Q: The target is an aspartyl-tRNA amidotransferase protein from the Parcubacteria group, possibly just one domain of it, and the binder is an 84-residue minibinder. These are the two sequences at the outset.
Target: MSLYETILADLTTAMKEQNAEKREVLRLIKSALKNEAIAQGTDQLDDEGSTAVLIKEGKKRRDSIEQFAAGGRQDLADKEQAELAIIQTYLPAQISEEDIRTAVQAVISETGSNQFGAVMGQAMQRLKGQADGDVVKKIVQEFITG
Starting binder: MIEEIDRQIKRLDKQIDKQEKPLDKQREKDKKEIFKLAKKGKTAEVDKLSQKIDLLVELVDEPPFTGFFRAKERLKKKKKRLEQ

Computed backbone of the complex, before any changes:
């Protein structure tokens, strides 16, 4: 079963089990997947396209977590974190910030370059699907500019 | 047979989308307003709007929407039997 079909099947299961939190996350993901399939002119997305949508949906939750935490509303940030955790069950295992830092340091050492574009491009290639691009960008900037 | 089942599934999908789309738009709008209110420290207004979003989520569990979804699932099951 494709990732697209798995998510739709899991939505059906969540509706039957009255798991409201998971149901709503999956319902919103279904809407995002359908919108992207329409934009591409296809009936459904392949696994690569579905993964790209899930990464984007995860980023929305990470942005919300930061915004709520900055506003002193950790309770609402925790709600967004719970949604993010559900989305992440459909993605390849996400690596820690420390592992991202290790990968970025390895790129710098192996290429001998500290140019942002070169480091960022190589780091994203190695971390594809396992790390948020904004997190990688932040870490690359830390290594290059201090 | 199968073509008619597919057509009815598409009709039910349109009904589901019609019910979900305005709720999803309102949820996104209210979430953006929550961010603004949280930055201003308006705790009571944030709580009220968060409760409104929770209620909107509950409406998806109400009979018209759940009826469309259940009918679609029955038709999918019937289609699968006919394809075997």
């Amino acid at each position: 079963m494709s990732l697209y079909e798995t998510i739709l099947a899991d939505l059906t299961t969540a509706m039957k089990e009255q798991n409201a939190e998971k149901r709503e996350v999956l319902r919103l993901i279904k809407s995002a997947l359908k919108n992207e399939a329409i934009a591409q002119g296809t009936d459904q997305l392949d696994d690569e396209g579905s993964t790209a949508v899930l990464i984007k949906e995860g980023k929305k939750r990470r942005d919300s977590i930061e915004q709520f935490a900055a506003g002193g509303r950790q309770d609402l940030a925790d709600k967004e974190q719970a949604e993010l955790a559900i989305i992440q069950t459909y993605l390849p295992a996400q690596i820690s910030e420390e592992d991202i830092r290790t990968a970025v340091q390895a790129v710098i050492s192996e290429t001998g370059s500290n140019q942002f574009g070169a480091v960022m491009g190589q780091a994203m290639q190695r971390l594809k699907g396992q790390a948020d691009g904004d997190v990688v960008k932040k870490i690359v900037q830390e290594f290059i500019t201090g | 047979m199968i073509e008619e089942i597919d057509r009815q599934i598409k009709r039910l999908d349109k009904q589901i989308d019609k019910q979900e789309k305005p709720l999803d738009k309102q949820r996104e709008k209210d979430k953006k307003e929550i961010f603004k209110l949280a930055k201003k420290g308006k705790t009571a207004e944030v709580d009220k709007l968060s409760q409104k979003i929770d209620l909107l989520v509950e409406l998806v569990d109400e009979p018209p929407f759940t009826g469309f979804f259940r009918a679609k699932e029955r038709l999918k099951k019937k289609k699968k039997r006919l394809e075997q």
How does the starting design sit on the target?

A: It is modelled as a bundle of three helices lying mostly against target helices. Helix 1 carries many charged residues: D17, E20 and D24 pair with the target's K34, R27 and K30, while the binder's own R27 and K31 reach target acids such as E83 and E80. Further along, I34 and F35 sit against the target's F68. Helix 2 places D47 by R73, D54 by K79 and D61 by R23, with V57 and V60 among them. Helix 3 rests F65 and F69 on the target's M15.

Q: What do "better" and "worse" mean here?

A: They are computed, not measured: both the structures and the verdicts come from predictions, with each variant judged by how its modelled interface scores. Whether any of these designs really binds is unknown.

Q: The first round changes V46, on helix 2, to threonine. Is V46T bad news for binding?

A: Neither good nor bad, by the prediction: it ranks about level with the starting design, which stays the baseline. V46 rests against the target's R73, and T46 only grazes R73 and L76. Elsewhere, the binder's K31 gains a salt bridge with E83, while F65 loses its contact with M15. Valine and threonine are similar in size, which may be why so little changes overall.

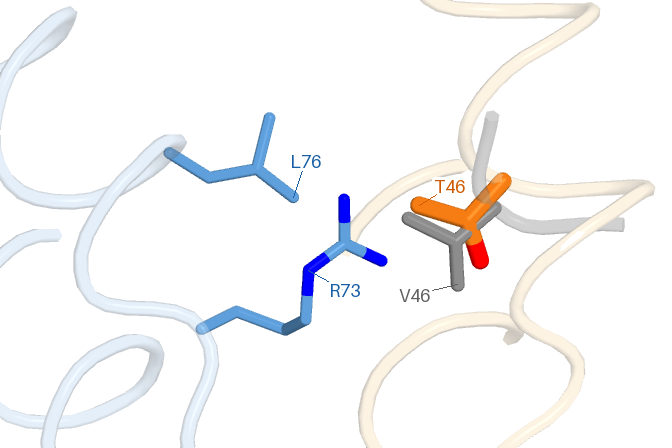
V46T, with the old side chain in gray, the new one in orange and the target's R73 and L76 in blue. Only one of the repeated predictions is pictured each time, with dashes for its possible hydrogen bonds; the text goes by what most predictions agree on, which may be fewer bonds.

Q: Next is K39, near the end of helix 1. Does the K39L variant enhance binding to the target?

A: No, predicted binding is essentially unaltered, and the baseline stands. K39 makes only slight contact with the target's Q67, and L39 makes equally slight contact with G71. Swapping a charged side chain for a greasy one probably matters little where neither has much to touch.

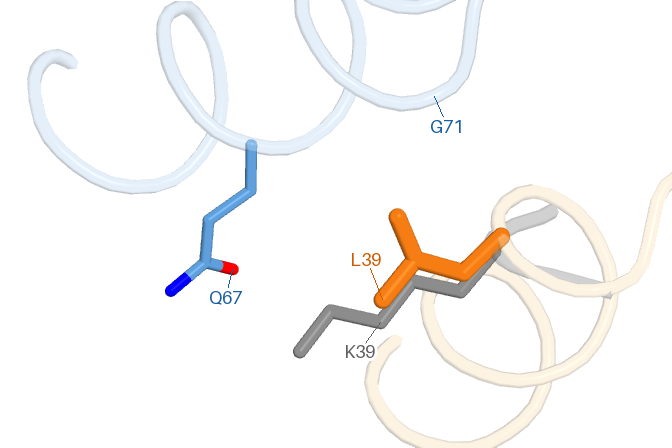
K39L, shown with the target's Q67 and G71.

Q: D24 sits mid-helix 1, facing the target's R27. If D24L is introduced, does binding go down?

A: No, it is expected to hold steady, and the baseline is unchanged. D24 forms a salt bridge with the target's R27; L24 gives that up and lies against L28 instead. The binder's D61 picks up a salt bridge with the target's R27, so the lost charge pairing may be partly made good. Against that, F65 loses its contact with M15.

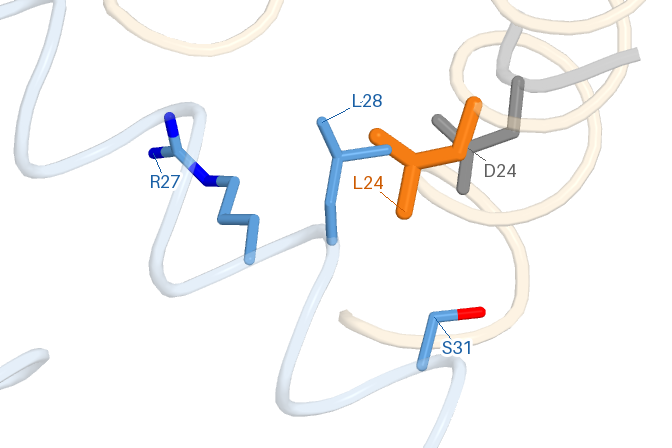
D24L, shown with the target's R27, L28 and S31.

Q: Now D47 on helix 2, which lies near a target loop. Is D47R bad news for the binder?

A: Yes, the prediction is worse, so D47 is kept. The aspartate makes a salt bridge with the target's R73. The variant's modelled placement is too uncertain to read new contacts from, but the mutation puts a positive charge where a negative one had faced an arginine, and repulsion is a likely reason.

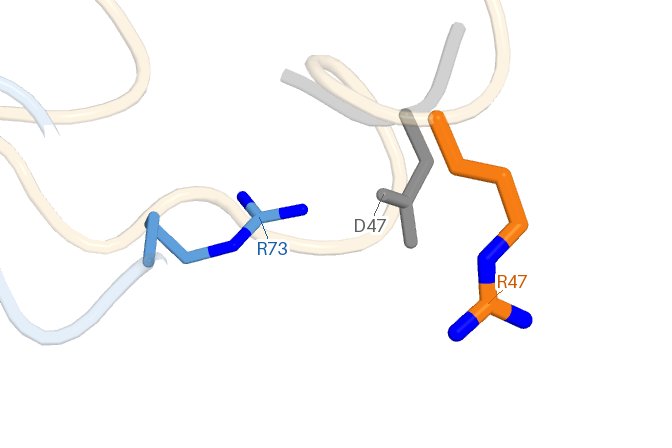
D47R, shown with the target's R73.

Q: D54 is one helical stretch further along helix 2. Does the D54E variant enhance binding?

A: No, binding is predicted to be about the same, and the baseline remains. D54 has a salt bridge with the target's K79, and E54 keeps it. Glutamate is longer by one carbon but carries the same charge, which probably explains the small effect.

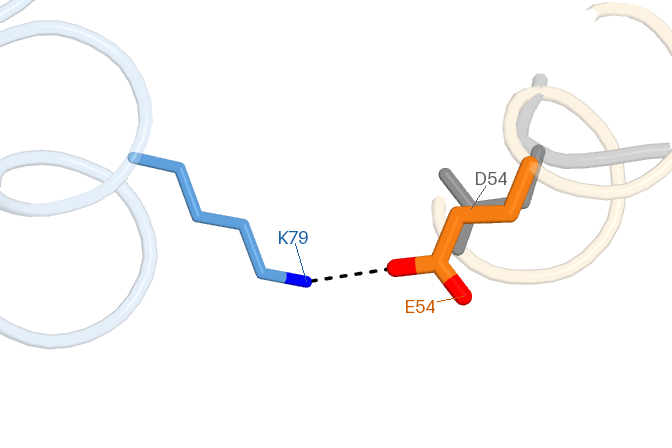
D54E, shown with the target's K79.

Q: Back on helix 1, E20 lies by the target's R27 and K30. If E20K goes in, does binding drop?

A: Yes, and by a large margin in the prediction, so the baseline keeps E20. The glutamate lies against R27 and forms salt bridges with both R27 and K30. With lysine there, the model no longer settles on a trustworthy arrangement. A positive charge facing two others would be expected to repel them.

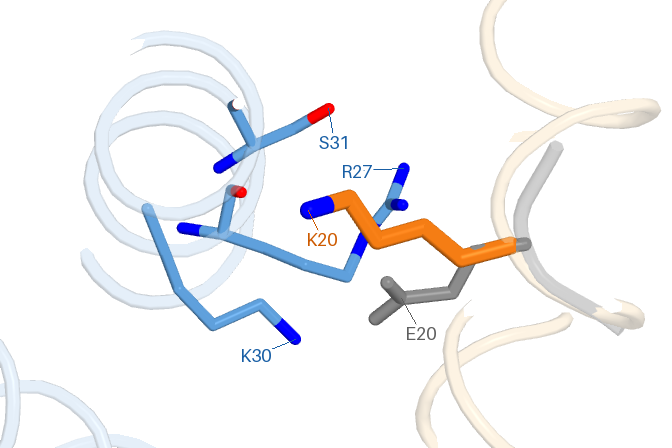
E20K, the variant laid onto the earlier design's pose, with the target's R27, K30 and S31.

Q: A38 is a small residue towards the end of helix 1. Is A38K bad news?

A: Yes, the predicted loss is large, and A38 stays in the baseline. The alanine only skims the target's G71, so no strong contact is being given up. The lysine variant has no reliable modelled placement, so its contacts can't explain the fall. One possibility is that a long, charged side chain is too bulky for this spot.

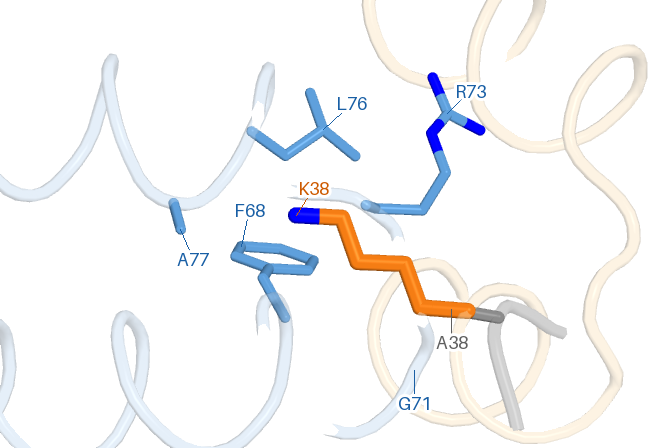
A38K, the variant laid onto the earlier design's pose, with the target's F68, G71, R73, L76 and A77.

Q: K31, also on helix 1, has both an acid and a base of the target nearby. Does the K31E variant enhance binding?

A: No, it is predicted to reduce binding, and K31 is retained. The lysine pairs with the target's E80, although it also sits near the like-charged R61. Glutamate might have suited R61, but it would face E80 with the same charge, and losing that attraction is a plausible cause. The variant's own pose is too uncertain to show more.

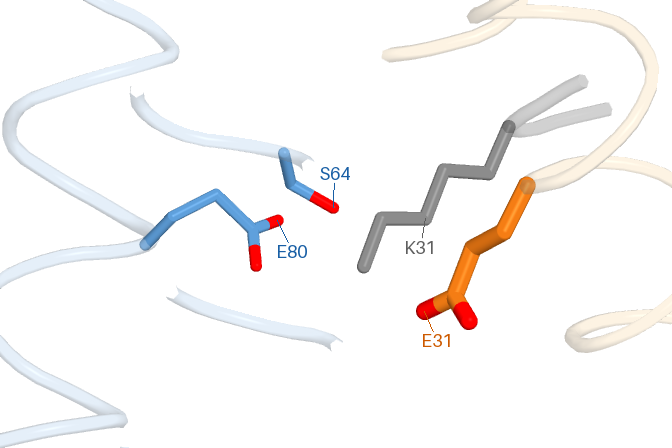
K31E, shown with the target's S64 and E80.

Q: On helix 3, F65 sits over the target's M15. If F65Y is introduced, does binding go down?

A: No, it is predicted to go up, and F65Y is carried forward into the new baseline. Y65 still rests on M15, and the neighbouring F69 gains contact with the target's L11. Tyrosine keeps the aromatic ring and adds a polar hydroxyl. That extra contact from F69 may account for the gain, though the hydroxyl itself shows no new partner.

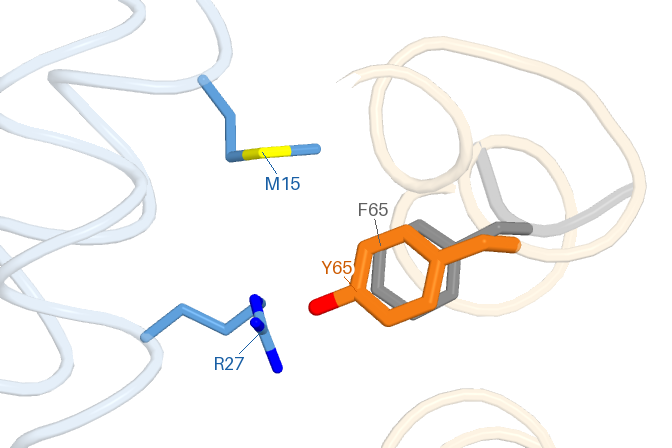
F65Y, shown with the target's M15 and R27.

Q: With Y65 in place, the next mutation is at V57 on helix 2. Is V57A bad news?

A: No, it's good news in the prediction, and the baseline now carries V57A along with F65Y. V57 lies against the target's E24. A57 does so too, and its backbone also hydrogen-bonds to R23. Some contacts go the other way: the binder's R27 loses its salt bridge with E83, and K31 loses a hydrogen bond to S64. The smaller side chain may allow a closer fit, but the contacts don't settle it.

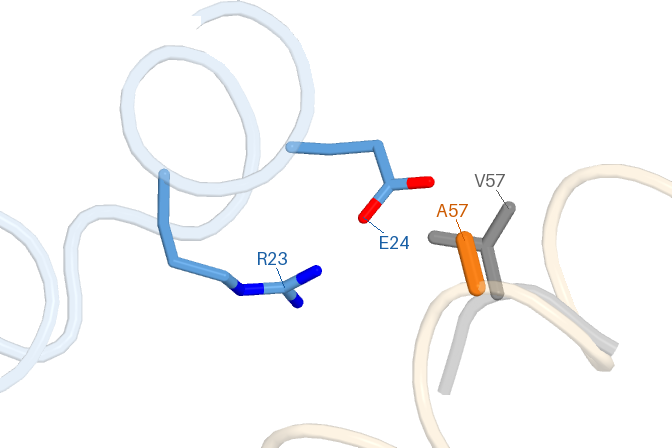
V57A, shown with the target's R23 and E24.

Q: Returning to position 65, does the Y65L variant enhance binding?

A: No, binding is predicted to fall a long way, so Y65 stays. The tyrosine rests on the target's M15, while L65 holds no lasting contact with the target. F69 also loses L11, and E73 loses its hydrogen bond to T12. Leucine is greasy but has no ring, which suggests that an aromatic side chain matters here.

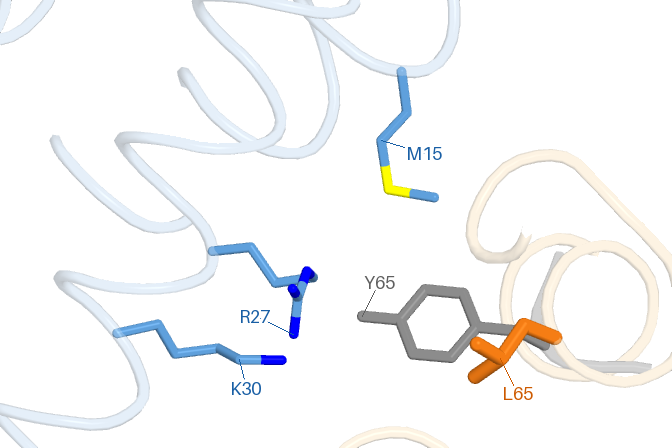
Y65L, shown with the target's M15, R27 and K30.

Q: The binder's own R27 is in the middle of helix 1. If it becomes proline, as R27P, does binding drop?

A: Yes, sharply, according to the prediction, and the baseline keeps the arginine. The binder's R27 lies along the target's L28, with the like-charged R61 close by. The proline variant gives no dependable pose to compare. Proline tends to break or kink helices, so damage to helix 1 itself is a likely cause.

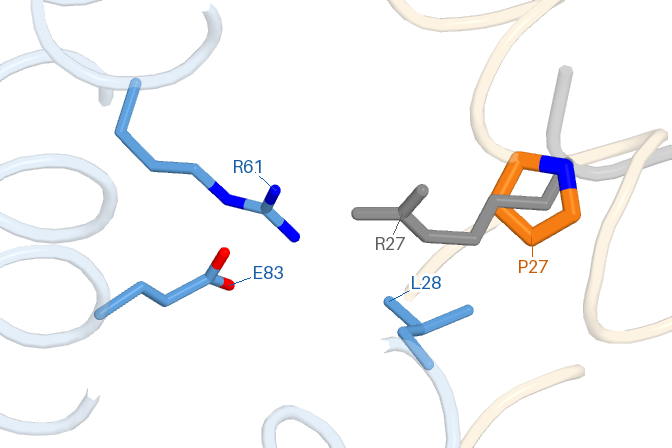
R27P, shown with the target's L28, R61 and E83.

Q: E20 comes up again, this time with an aromatic replacement. Is E20F bad news?

A: Yes, very bad news in the prediction, and E20 is kept. The glutamate still pairs with the target's R27 and K30 in this baseline. Phenylalanine has no charge to offer them, and its modelled placement is unreliable. Along with E20K, this suggests that the negative charge is what counts at this position.

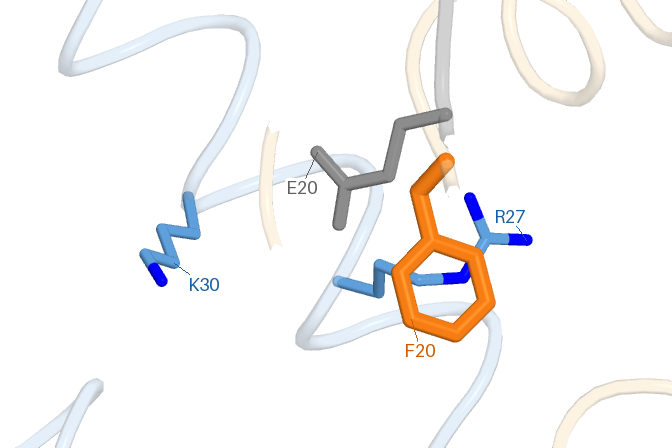
E20F, shown with the target's R27 and K30.

Q: And the binder's R27 again, now with a small polar residue. Does the R27S variant enhance binding?

A: No, it is predicted to reduce binding greatly, so the arginine stays. S27 still touches the target's L28 and gains a hydrogen bond to the target's R27. Meanwhile E20 loses its salt bridge with that same target arginine, and V60 loses contact with it. The shorter side chain may let the surrounding contacts shift, though the direct contacts alone don't explain so large a fall.

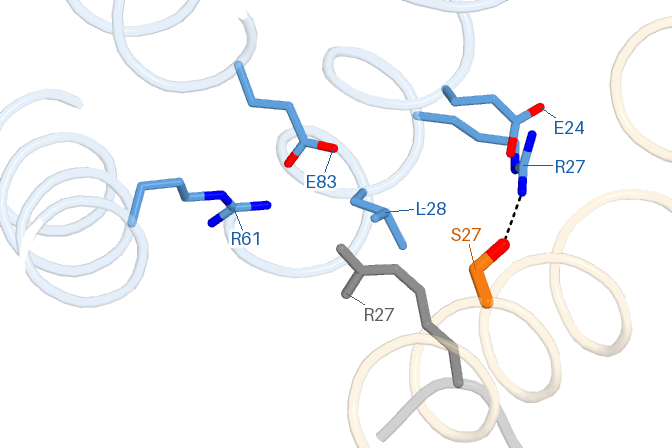
R27S, shown with the target's E24, R27, L28, R61 and E83.

Q: R70 is on helix 3, next to F69. If R70F is introduced, does binding go down?

A: No, it is predicted to go up, and R70F joins F65Y and V57A in the baseline. R70 has no lasting contact with the target, whereas F70 lies against M15 and K16. A greasy ring over methionine is a sensible match, and probably the source of the gain.

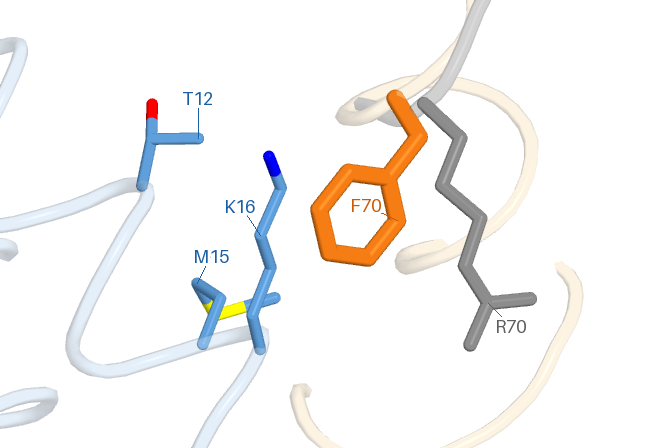
R70F, shown with the target's T12, M15 and K16.

Q: One more replacement at position 65: is Y65N bad news?

A: Yes, the predicted drop is large, and the baseline keeps Y65. Like leucine, N65 loses the contact with the target's M15. V60 also lets go of R23, although D61 now touches it. Asparagine is small and polar, with no ring to lay over the methionine.

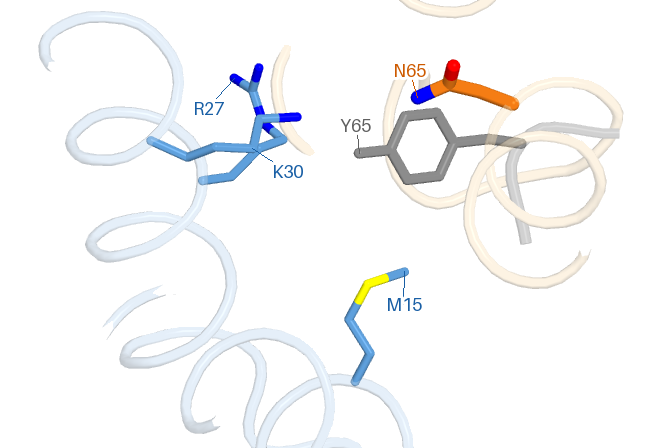
Y65N, shown with the target's M15, R27 and K30.

Q: Which design comes out best overall?

A: The one carrying F65Y/V57A/R70F, which is predicted to be far better than the starting design.
Final binder: MIEEIDRQIKRLDKQIDKQEKPLDKQREKDKKEIFKLAKKGKTAEVDKLSQKIDLLAELVDEPPYTGFFFAKERLKKKKKRLEQ

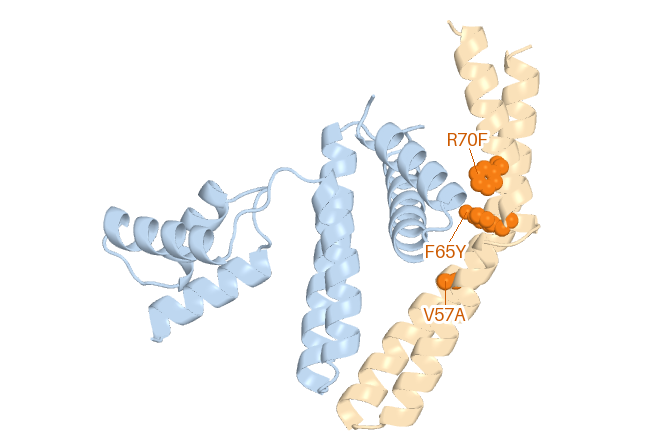
The whole final complex, with the target in pale blue, the binder in pale orange and the changed side chains as orange spheres.

Q: So what does this target want from a binder?

A: The predictions favor acids facing its basic helix. E20 is the clearest case, since both lysine and phenylalanine fare far worse there. D47 should stay negative opposite R73, and at position 54 either acid serves K79. D24 looks more forgiving, as leucine holds level. K31 suits the target's E80, so an acid is best avoided there.

Around M15, the predictions favor aromatic rings on helix 3. At position 65, tyrosine ranks above phenylalanine, while leucine and asparagine fall far behind. F70 adds a second useful ring beside F69, which itself was never varied.

Small residues suit two places: alanine at 57, and alanine rather than lysine at 38. The binder's R27 is worth keeping, since proline and serine both do badly, though the reason is less clear. Positions 46 and 39 seem tolerant of the single changes tried, so they offer little to gain on this evidence.